# Nanobody mutations against a four helix bundle protein

The target is a four helix bundle protein from Chitinophagaceae.

Target sequence: MKEIIRLEDLEIYQLALEIGDYVWNIVIRWDYLAKRTIGSQFIEAVDSIAANISEGYGRYFFKDRKQFCYYSRGSLMETKTWSAKAHNRQLITKEEFDLLSQKLKILHYKLNTYIKALKDNTGS

Starting nanobody, numbered sequentially along its chain: QVQLQESGGGLVQAGGSLRLSCAASGSIFRKSFLGWYRQAPGKQREFVAISYRDYTDEAGSVKGRFTISRDNAKNTVYLQMNSLEPEDTAVYYCNVNRGARNYWGQGTQVTVSA

The two are predicted to dock like this:
Amino acid sequence: MKEIIRLEDLEIYQLALEIGDYVWNIVIRWDYLAKRTIGSQFIEAVDSIAANISEGYGRYFFKDRKQFCYYSRGSLMETKTWSAKAHNRQLITKEEFDLLSQKLKILHYKLNTYIKALKDNTGS
Amino acid sequence: QVQLQESGGGLVQAGGSLRLSCAASGSIFRKSFLGWYRQAPGKQREFVAISYRDYTDEAGSVKGRFTISRDNAKNTVYLQMNSLEPEDTAVYYCNVNRGARNYWGQGTQVTVSA
């Protein structure tokens, strides 16, 4: 019997949640205007990374699982945009921007690897 | 509270090698982002290398010359620095990050003479 990996033990999900927490703890310190504008968009994008992974994980068909991984990757790319905007508006430091950029690069790599494994399991 | 202890810096001739070490106290190391950053005089601190679980990457300016590695049993991260150039002269900082928990070492000076 093959063991089923629980969602909470899936590495890409854990990393997506970690990145969400990282961004949350930055944004909560911003002033009201920044929170209401760029902050809300930033949090929505970053939290959607994990949300899309989890929705795909609940799907019966591997095609659907893969499609939600693509949505997650889309949210990842959107998060890069908000990170750059936040940095350009001096809402995050260079150190924060660099670390977040590396976290997103790692997740992008691991998410692509996960997607590739889904293809192999479907015999494609 | 995580405490970070860097070692291995010093003076070296161009073309030489150094290995930096950063030992961390505490229990969060295995699932943390481990990184090396550097700051040359008059410049902003810049990314050098990162390790997360089985993933590593190095900045383009040092790729092929510097290699990050980790030993989870010893709670230690390393930076192997080969083919050193005078432009690599900087204070090198260890970073350990997990979520909101973000720790920096005091830094170790690396000086590369022509």
């Amino acid at each position: 019997m093959k063991e089923i990996i629980r969602l909470e033990d899936l590495e890409i999900y854990q990393l997506a949640l970690e990145i969400g927490d990282y961004v949350w703890n930055i944004v909560i310190r911003w002033d009201y205007l920044a929170k209401r504008t760029i902050g809300s968009q930033f949090i929505e994008a970053v939290d959607s990374i994990a949300a899309n992974i989890s929705e795909g994980y609940g799907r019966y068909f591997f095609k659907d699982r893969k499609q939600f991984c693509y949505y997650s990757r889309g949210s990842l790319m959107e998060t890069k945009t908000w990170s750059a905007k936040a940095h350009n508006r001096q809402l995050i430091t260079k150190e924060e921007f660099d670390l977040l950029s590396q976290k997103l690069k790692i997740l992008h790599y691991k998410l692509n690897t996960y997607i590739k494994a889904l293809k192999d399991n479907t015999g494609s | 509270q995580v405490q970070l202890q860097e070692s291995g810096g010093g003076l070296v001739q161009a073309g030489g090698s150094l290995r930096l070490s950063c030992a961390a106290s505490g229990s969060i190391f295995r699932k943390s982002f481990l990184g090396w950053y550097r700051q040359a005089p008059g410049k902003q601190r810049e990314f050098v290398a990162i390790s997360y679980r089985d993933y590593t990457d190095e900045a383009g300016s040092v790729k092929g010359r510097f290699t990050i590695s980790r030993d989870n049993a010893k709670n230690t991260v390393y930076l192997q620095m080969n083919s050193l150039e005078p432009e690599d002269t900087a204070v090198y900082y260890c970073n350990v990050n997990r979520g909101a928990r973000n720790y920096w070492g005091q830094g170790t000076q690396v000086t590369v003479s022509a």

All structures and outcomes here come from computer prediction, and none has been tested in the laboratory.

## Step 1: R53→L

What happens when the binder's R53, in CDR2, becomes leucine? The prediction is essentially unchanged, and the starting design remains the running best. Arginine forms a salt bridge with target E11 and a hydrogen bond to Q14, whereas leucine only grazes E11. However, binder D54 no longer sits near the like-charged E11, which may offset the loss.

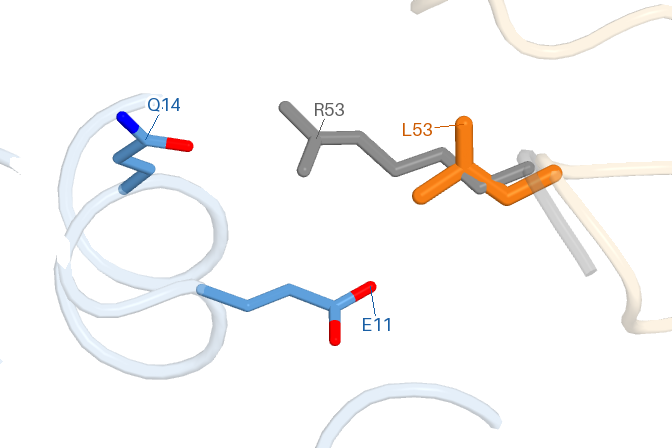
R53→L beside target E11 and Q14, with the old side chain gray, the new one orange and target residues blue. Throughout, dashed lines are the polar contacts of just the one model drawn; the description keeps to bonds found in a majority of the models.

## Step 2: I50→Y

How does tyrosine fare in place of CDR2's I50? It gives a far poorer predicted binder. Isoleucine rests against target Q102, but with tyrosine the nanobody cannot be placed reliably. The ring may be too bulky for this spot.

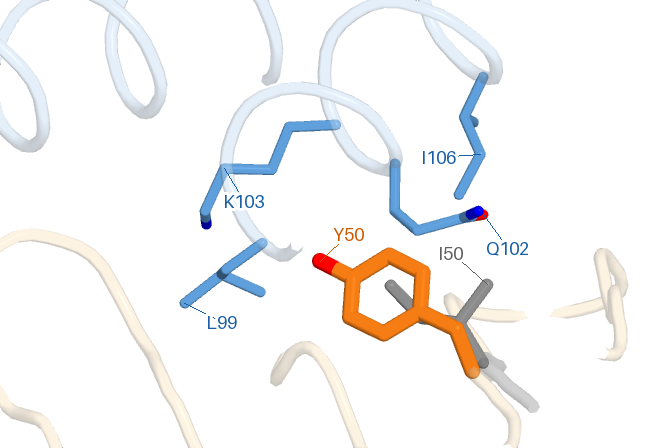
I50→Y among target L99, Q102, K103 and I106.

## Step 3: D57→E

What does lengthening CDR2's D57 to glutamate do? The modelled interface deteriorates. Glutamate keeps the salt bridge to target K105 and also lies against that lysine, while framework R45 gains a salt bridge to target E95. These contacts do not explain the setback.

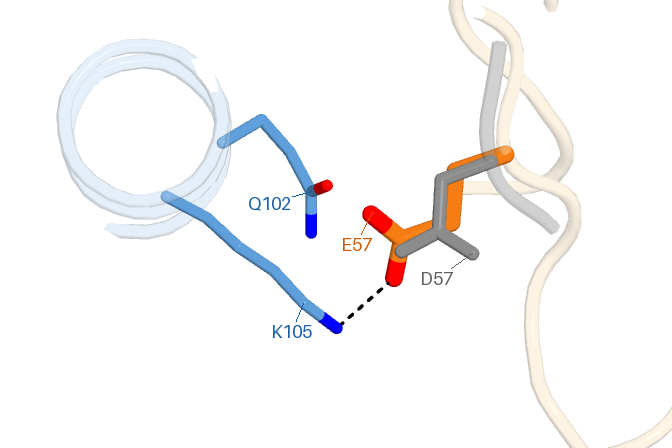
D57→E near target Q102 and K105.

## Step 4: Y52→V

Suppose CDR2's Y52 shrinks to valine? The variant falls far behind in the prediction. Tyrosine spans target L15, I106 and K110, and without it no dependable binding arrangement emerges. Valine is probably too short to cover this largely nonpolar patch.

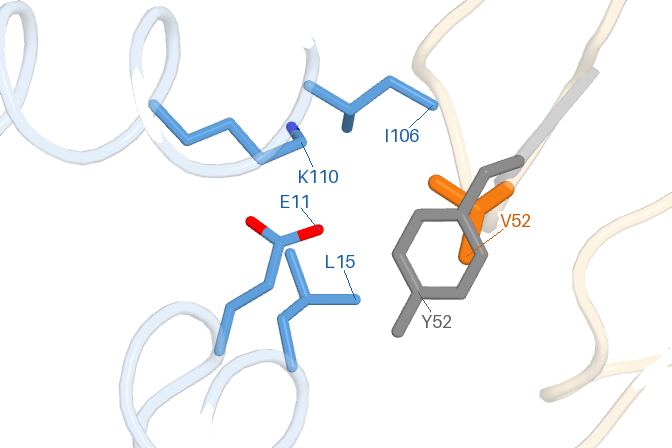
Y52→V with target E11, L15, I106 and K110.

## Step 5: I28→D, F33→H, D57→N, E58→Y

What follows from these mutations across CDR1 and CDR2? Predicted binding is much poorer, and the complex's geometry becomes uncertain. Binder I28 and E58 had no steady contacts, but F33 lay against target L15, E18, K103 and I106, and D57 paired with K105. Making the ring at 33 more polar is a plausible cause, though no mutation is isolated.

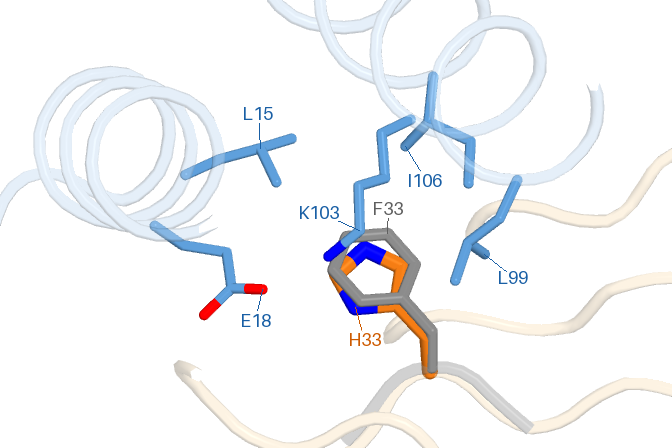
F33→H, laid onto the earlier design's pose, with target L15, E18, L99, K103 and I106.

## Step 6: Y52→L

And leucine at binder position 52? It comes out behind in the prediction, though by less than valine. Leucine still meets target L15 and I106 but misses K110. Neighbouring R53 loses its packing against target E11 and its hydrogen bond to Q14, although R45 gains the E95 salt bridge. Nonpolar character seems to help here, but reach appears to matter too.

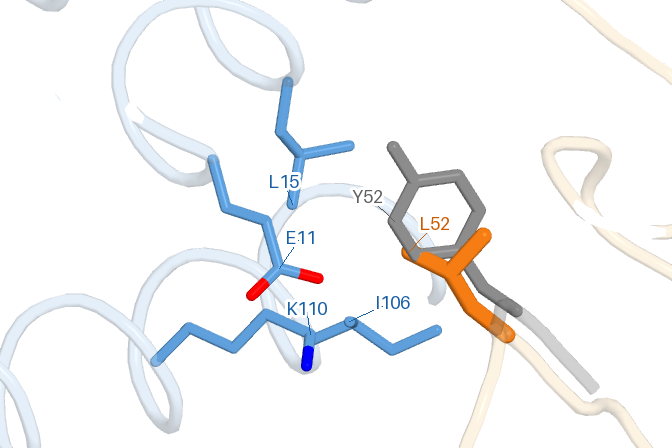
Y52→L with target E11, L15, I106 and K110.

## Step 7: I50→T

How does a small, polar threonine do at binder position 50? The result is a poorer predicted binder, even with R45 bridging to target E95. Threonine only brushes target Q102 and I106, where isoleucine sat firmly against Q102. Together with the tyrosine result, this suggests a need for a nonpolar side chain of intermediate size.

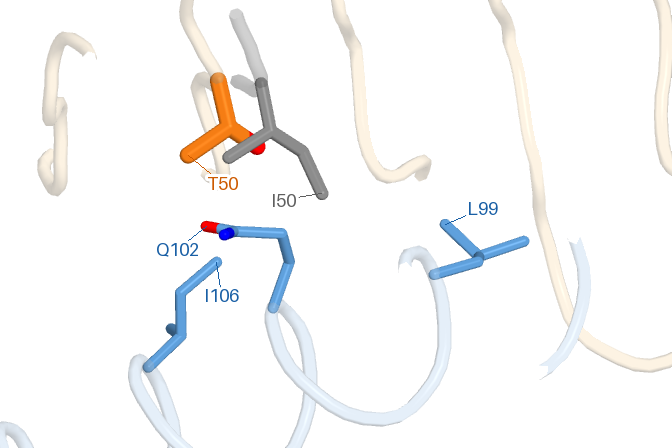
I50→T near target L99, Q102 and I106.

## Step 8: G99→S

What does serine change at G99, in CDR3? The variant finishes about level in the prediction and is not kept. The hydrogen bond to target E18 comes from the binder's backbone, so it survives. Serine adds no contact, and framework R45 stops resting on target E95.

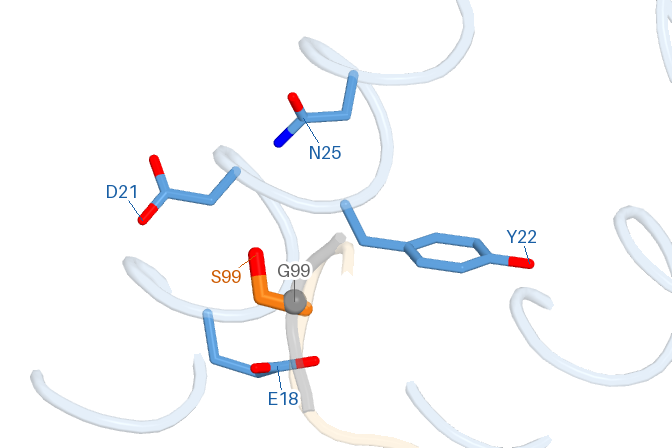
G99→S near target E18, D21, Y22 and N25.

## Step 9: R101→D

What comes of reversing the charge at CDR3's R101? This is a better predicted binder, and it becomes the running best. Neither side chain touches the target steadily, so contacts offer no explanation. An effect on loop shape or longer-range electrostatics is possible.

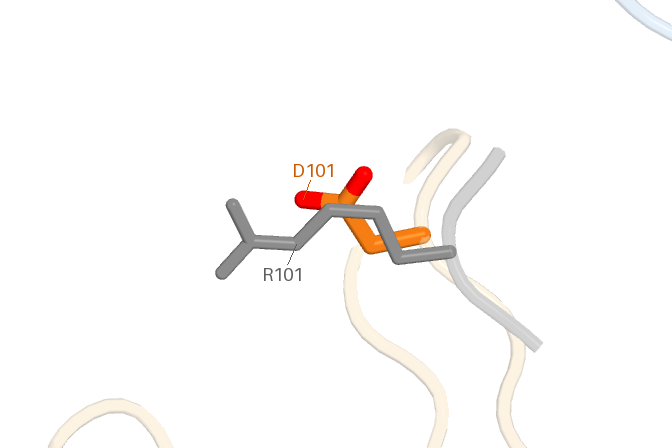
R101→D, with no target residue close enough to be drawn.

## Step 10: K31→E, R53→N, D57→R, A100→I

How do these mutations, spread over all the CDRs, play out together? The modelled interface deteriorates sharply, leaving no trustworthy placement. Binder K31 had grazed target E18, R53 had engaged E11 and Q14, D57 had paired with K105, and A100 had touched N25. Glutamate near E18 and arginine near K105 could both be repelled, but their effects cannot be separated from the rest.

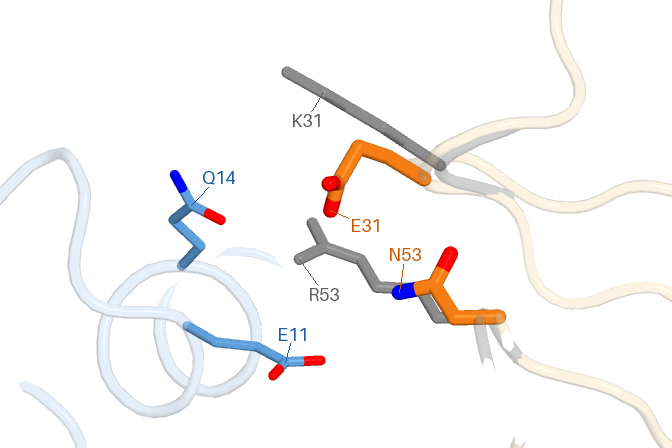
R53→N and K31→E, laid onto the earlier design's pose, with target E11 and Q14.

## Step 11: Y52→W, G99→A

What about tryptophan at binder position 52 with alanine at 99? The pair comes out ahead in the prediction, and both join the running best. Tryptophan keeps tyrosine's contacts with target L15, I106 and K110 and extends to E11. Alanine preserves the backbone hydrogen bond to target E18. Broader coverage fits the trend from valine and leucine, although either mutation could contribute.

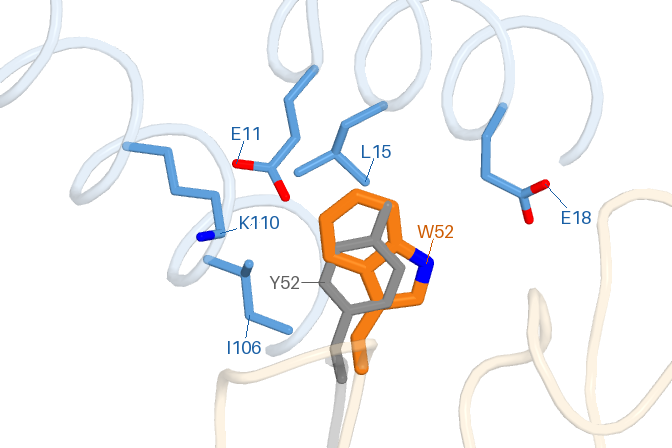
Y52→W with target E11, L15, E18, I106 and K110.

## Step 12: Y55→S, D57→N, E58→V, A100→G

Where do these mutations in CDR2 and CDR3 lead? The modelled interface improves, and the whole set is carried into the running best. At binder position 55, serine gives up tyrosine's contact with target Y109, keeps I106 and hydrogen bonds to K110. N57 trades the K105 salt bridge for packing against that lysine and a hydrogen bond to target Q102.

Binder position 58 still has no steady contact, and G100 only skims target N25. Meanwhile, binder A99 now meets target D21, and F33 loses I106. The new hydrogen bonds may help, but the credit belongs to the set.

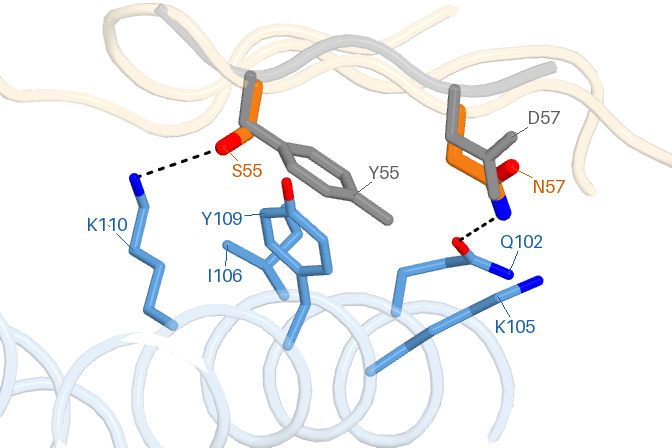
Y55→S and D57→N with target Q102, K105, I106, Y109 and K110.

## Step 13: I50→V, R53→G, S55→R, N97→Y

What if these CDR2 mutations accompany tyrosine at CDR3's N97? The design drops far behind in the prediction, with no reliable docking geometry. Binder N97 had nestled against target Y22 and L99 while hydrogen bonding to K103, and a large ring may not fit there. The contacts of I50 with target Q102, R53 with E11 and Q14, and S55 with I106 and K110 are also at stake, so the cause stays open.

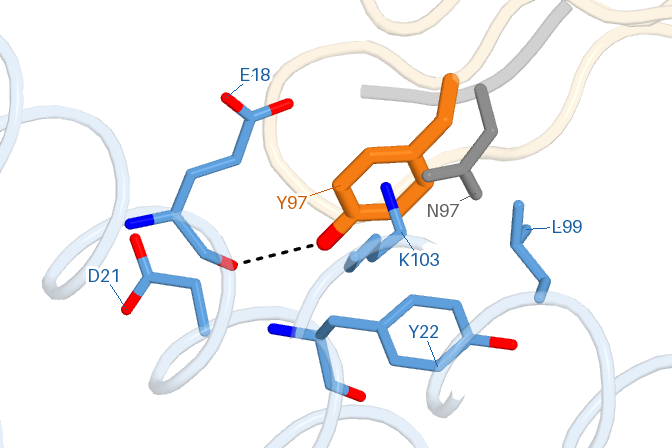
N97→Y among target E18, D21, Y22, L99 and K103.

## Step 14: R53→H, S55→R

How do histidine at binder position 53 and arginine at 55 compare with the running best? They make a much poorer predicted binder. Histidine hydrogen bonds to target E11 but loses the salt bridge and the bond to Q14. Arginine lies along target I106 and Y109 without serine's bond to K110. Binder F33 regains target I106, while W104 loses E95. Since leucine was tolerated at 53 earlier, positive charge near target K110 is a suspect, though untested alone.

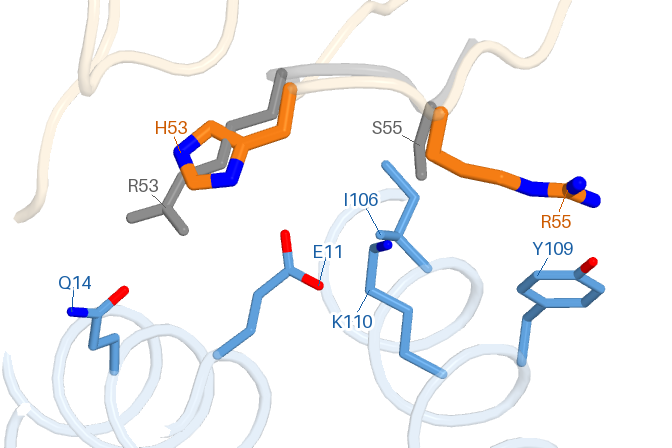
S55→R and R53→H with target E11, Q14, I106, Y109 and K110.

## Step 15: F33→L, R53→W, D54→F, S55→N

What results from leucine at binder position 33 plus a rewritten CDR2 tip? The modelled interface deteriorates greatly. L33 touches target L99 and K103 but abandons L15 and E18. W53 lies against target Q14 and L15, F54 hardly reaches E11, and the salt bridges from both positions vanish. N55 hydrogen bonds to target E11 instead of K110, while touching I106 and K110.

Elsewhere, binder I50 gains target I106, and W52 moves from E11 toward E18 and I19. Framework R45 and F47 lose target E95 and D98, respectively. The new contacts apparently cannot repay these losses.

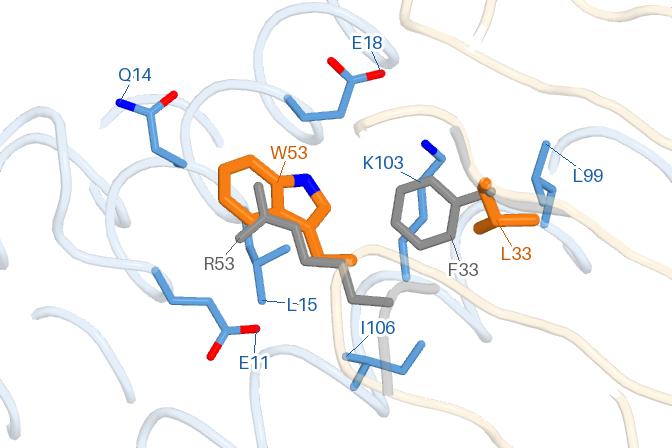
F33→L and R53→W with target E11, Q14, L15, E18, L99, K103 and I106.

## Step 16: F33→Y, D54→E

What is the effect of an added hydroxyl at binder position 33 and a longer acid at 54? Predicted binding is far poorer. Y33 keeps target E18 and K103 and gains I106, but loses L15. E54, like aspartate, pairs with target K110 and sits near E11. Binder W52 loses both E11 and K110, suggesting that even conservative mutations can unsettle a neighbour.

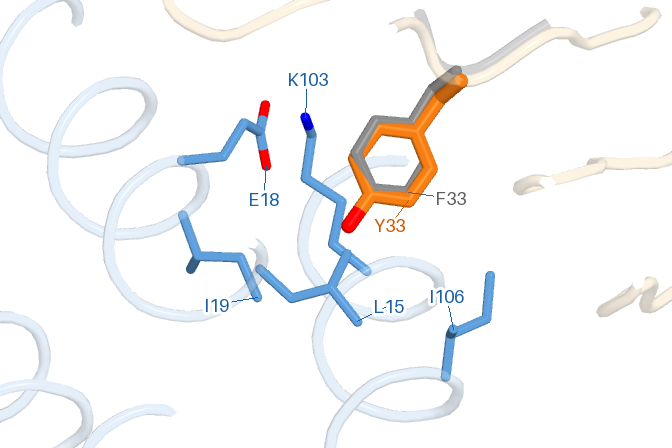
F33→Y with target L15, E18, I19, K103 and I106.

## Step 17: I50→E

How does glutamate behave at binder position 50? It lands far behind in the prediction. Isoleucine's contact with target Q102 gives way to an unresolved binding arrangement. Burying a charge near target L99 and I106 is probably costly, even with K103 nearby.

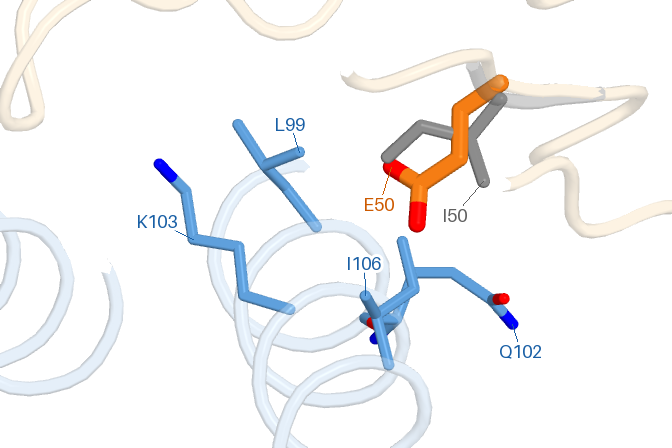
I50→E, laid onto the earlier design's pose, with target L99, Q102, K103 and I106.

## Step 18: I50→T, N57→W, N95→W, R98→N

What happens when threonine at binder position 50 accompanies these CDR2 and CDR3 mutations? The outcome is a much poorer predicted binder. T50 again only brushes target Q102 and I106, and W57 keeps K105 but loses the hydrogen bond to Q102. W95 presses more fully against target L99, while position 98 still just grazes E18. Framework Q44, R45 and F47 lose target K94, E95 and D98, respectively, perhaps because the added bulk lifts that face away.

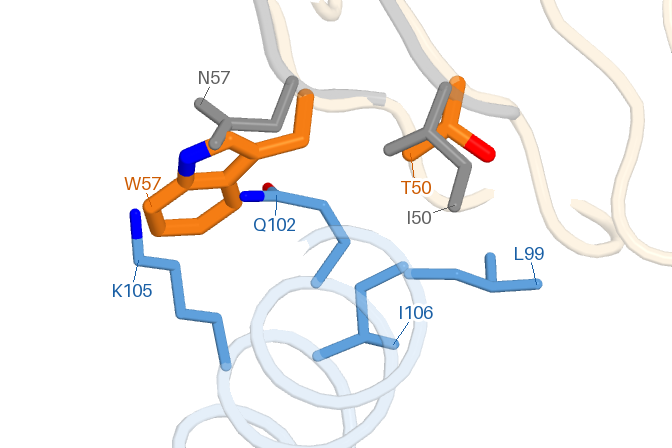
N57→W and I50→T with target L99, Q102, K105 and I106.

## The final design

The overall best is the design from step 12, carrying Y52→W, Y55→S, D57→N, E58→V, G99→A, A100→G and R101→D. It is a far better predicted binder than the start, and its interface is modelled with confidence.

Final sequence: QVQLQESGGGLVQAGGSLRLSCAASGSIFRKSFLGWYRQAPGKQREFVAISWRDSTNVAGSVKGRFTISRDNAKNTVYLQMNSLEPEDTAVYYCNVNRAGDNYWGQGTQVTVSA

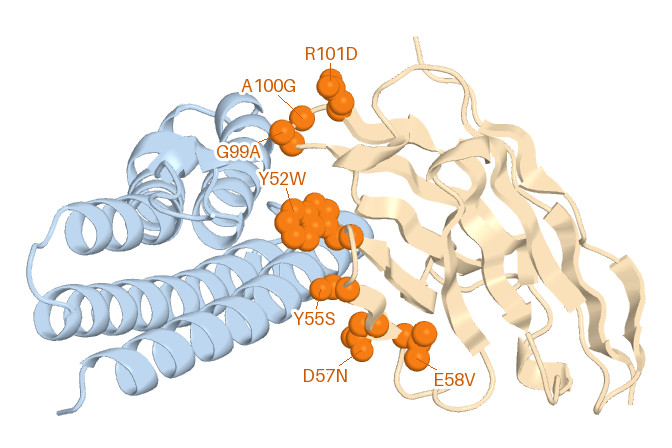
The whole final complex, with the target pale blue, the binder pale orange and side chains that differ from the start as orange spheres.

## What this target wants from a binder

The predictions favor broad aromatic cover of the helical surface around target L15 and I106, supplied by binder W52 and F33. Smaller side chains at 52 fare worse, as does every combination that replaces F33. Against target Q102, they favor isoleucine at binder position 50 over a bulky, polar or charged replacement.

Around this core, the favored design uses short polar side chains: D54 and S55 for target K110, N57 for Q102, and N97 for K103. Binder R53 pairs with target E11, although leucine did about as well in the starting design. Small residues suit binder position 99, whose backbone bonds to target E18. Aspartate is preferred to arginine at binder position 101, for reasons the contacts leave unclear.

The framework contributes too, with Q44, R45, F47 and W104 resting on target K94, E95, D98 and Q102. The predictions favor preserving that face and avoiding combinations that add bulk at binder positions 57, 95 or 97, or place arginine near target K105 or K110.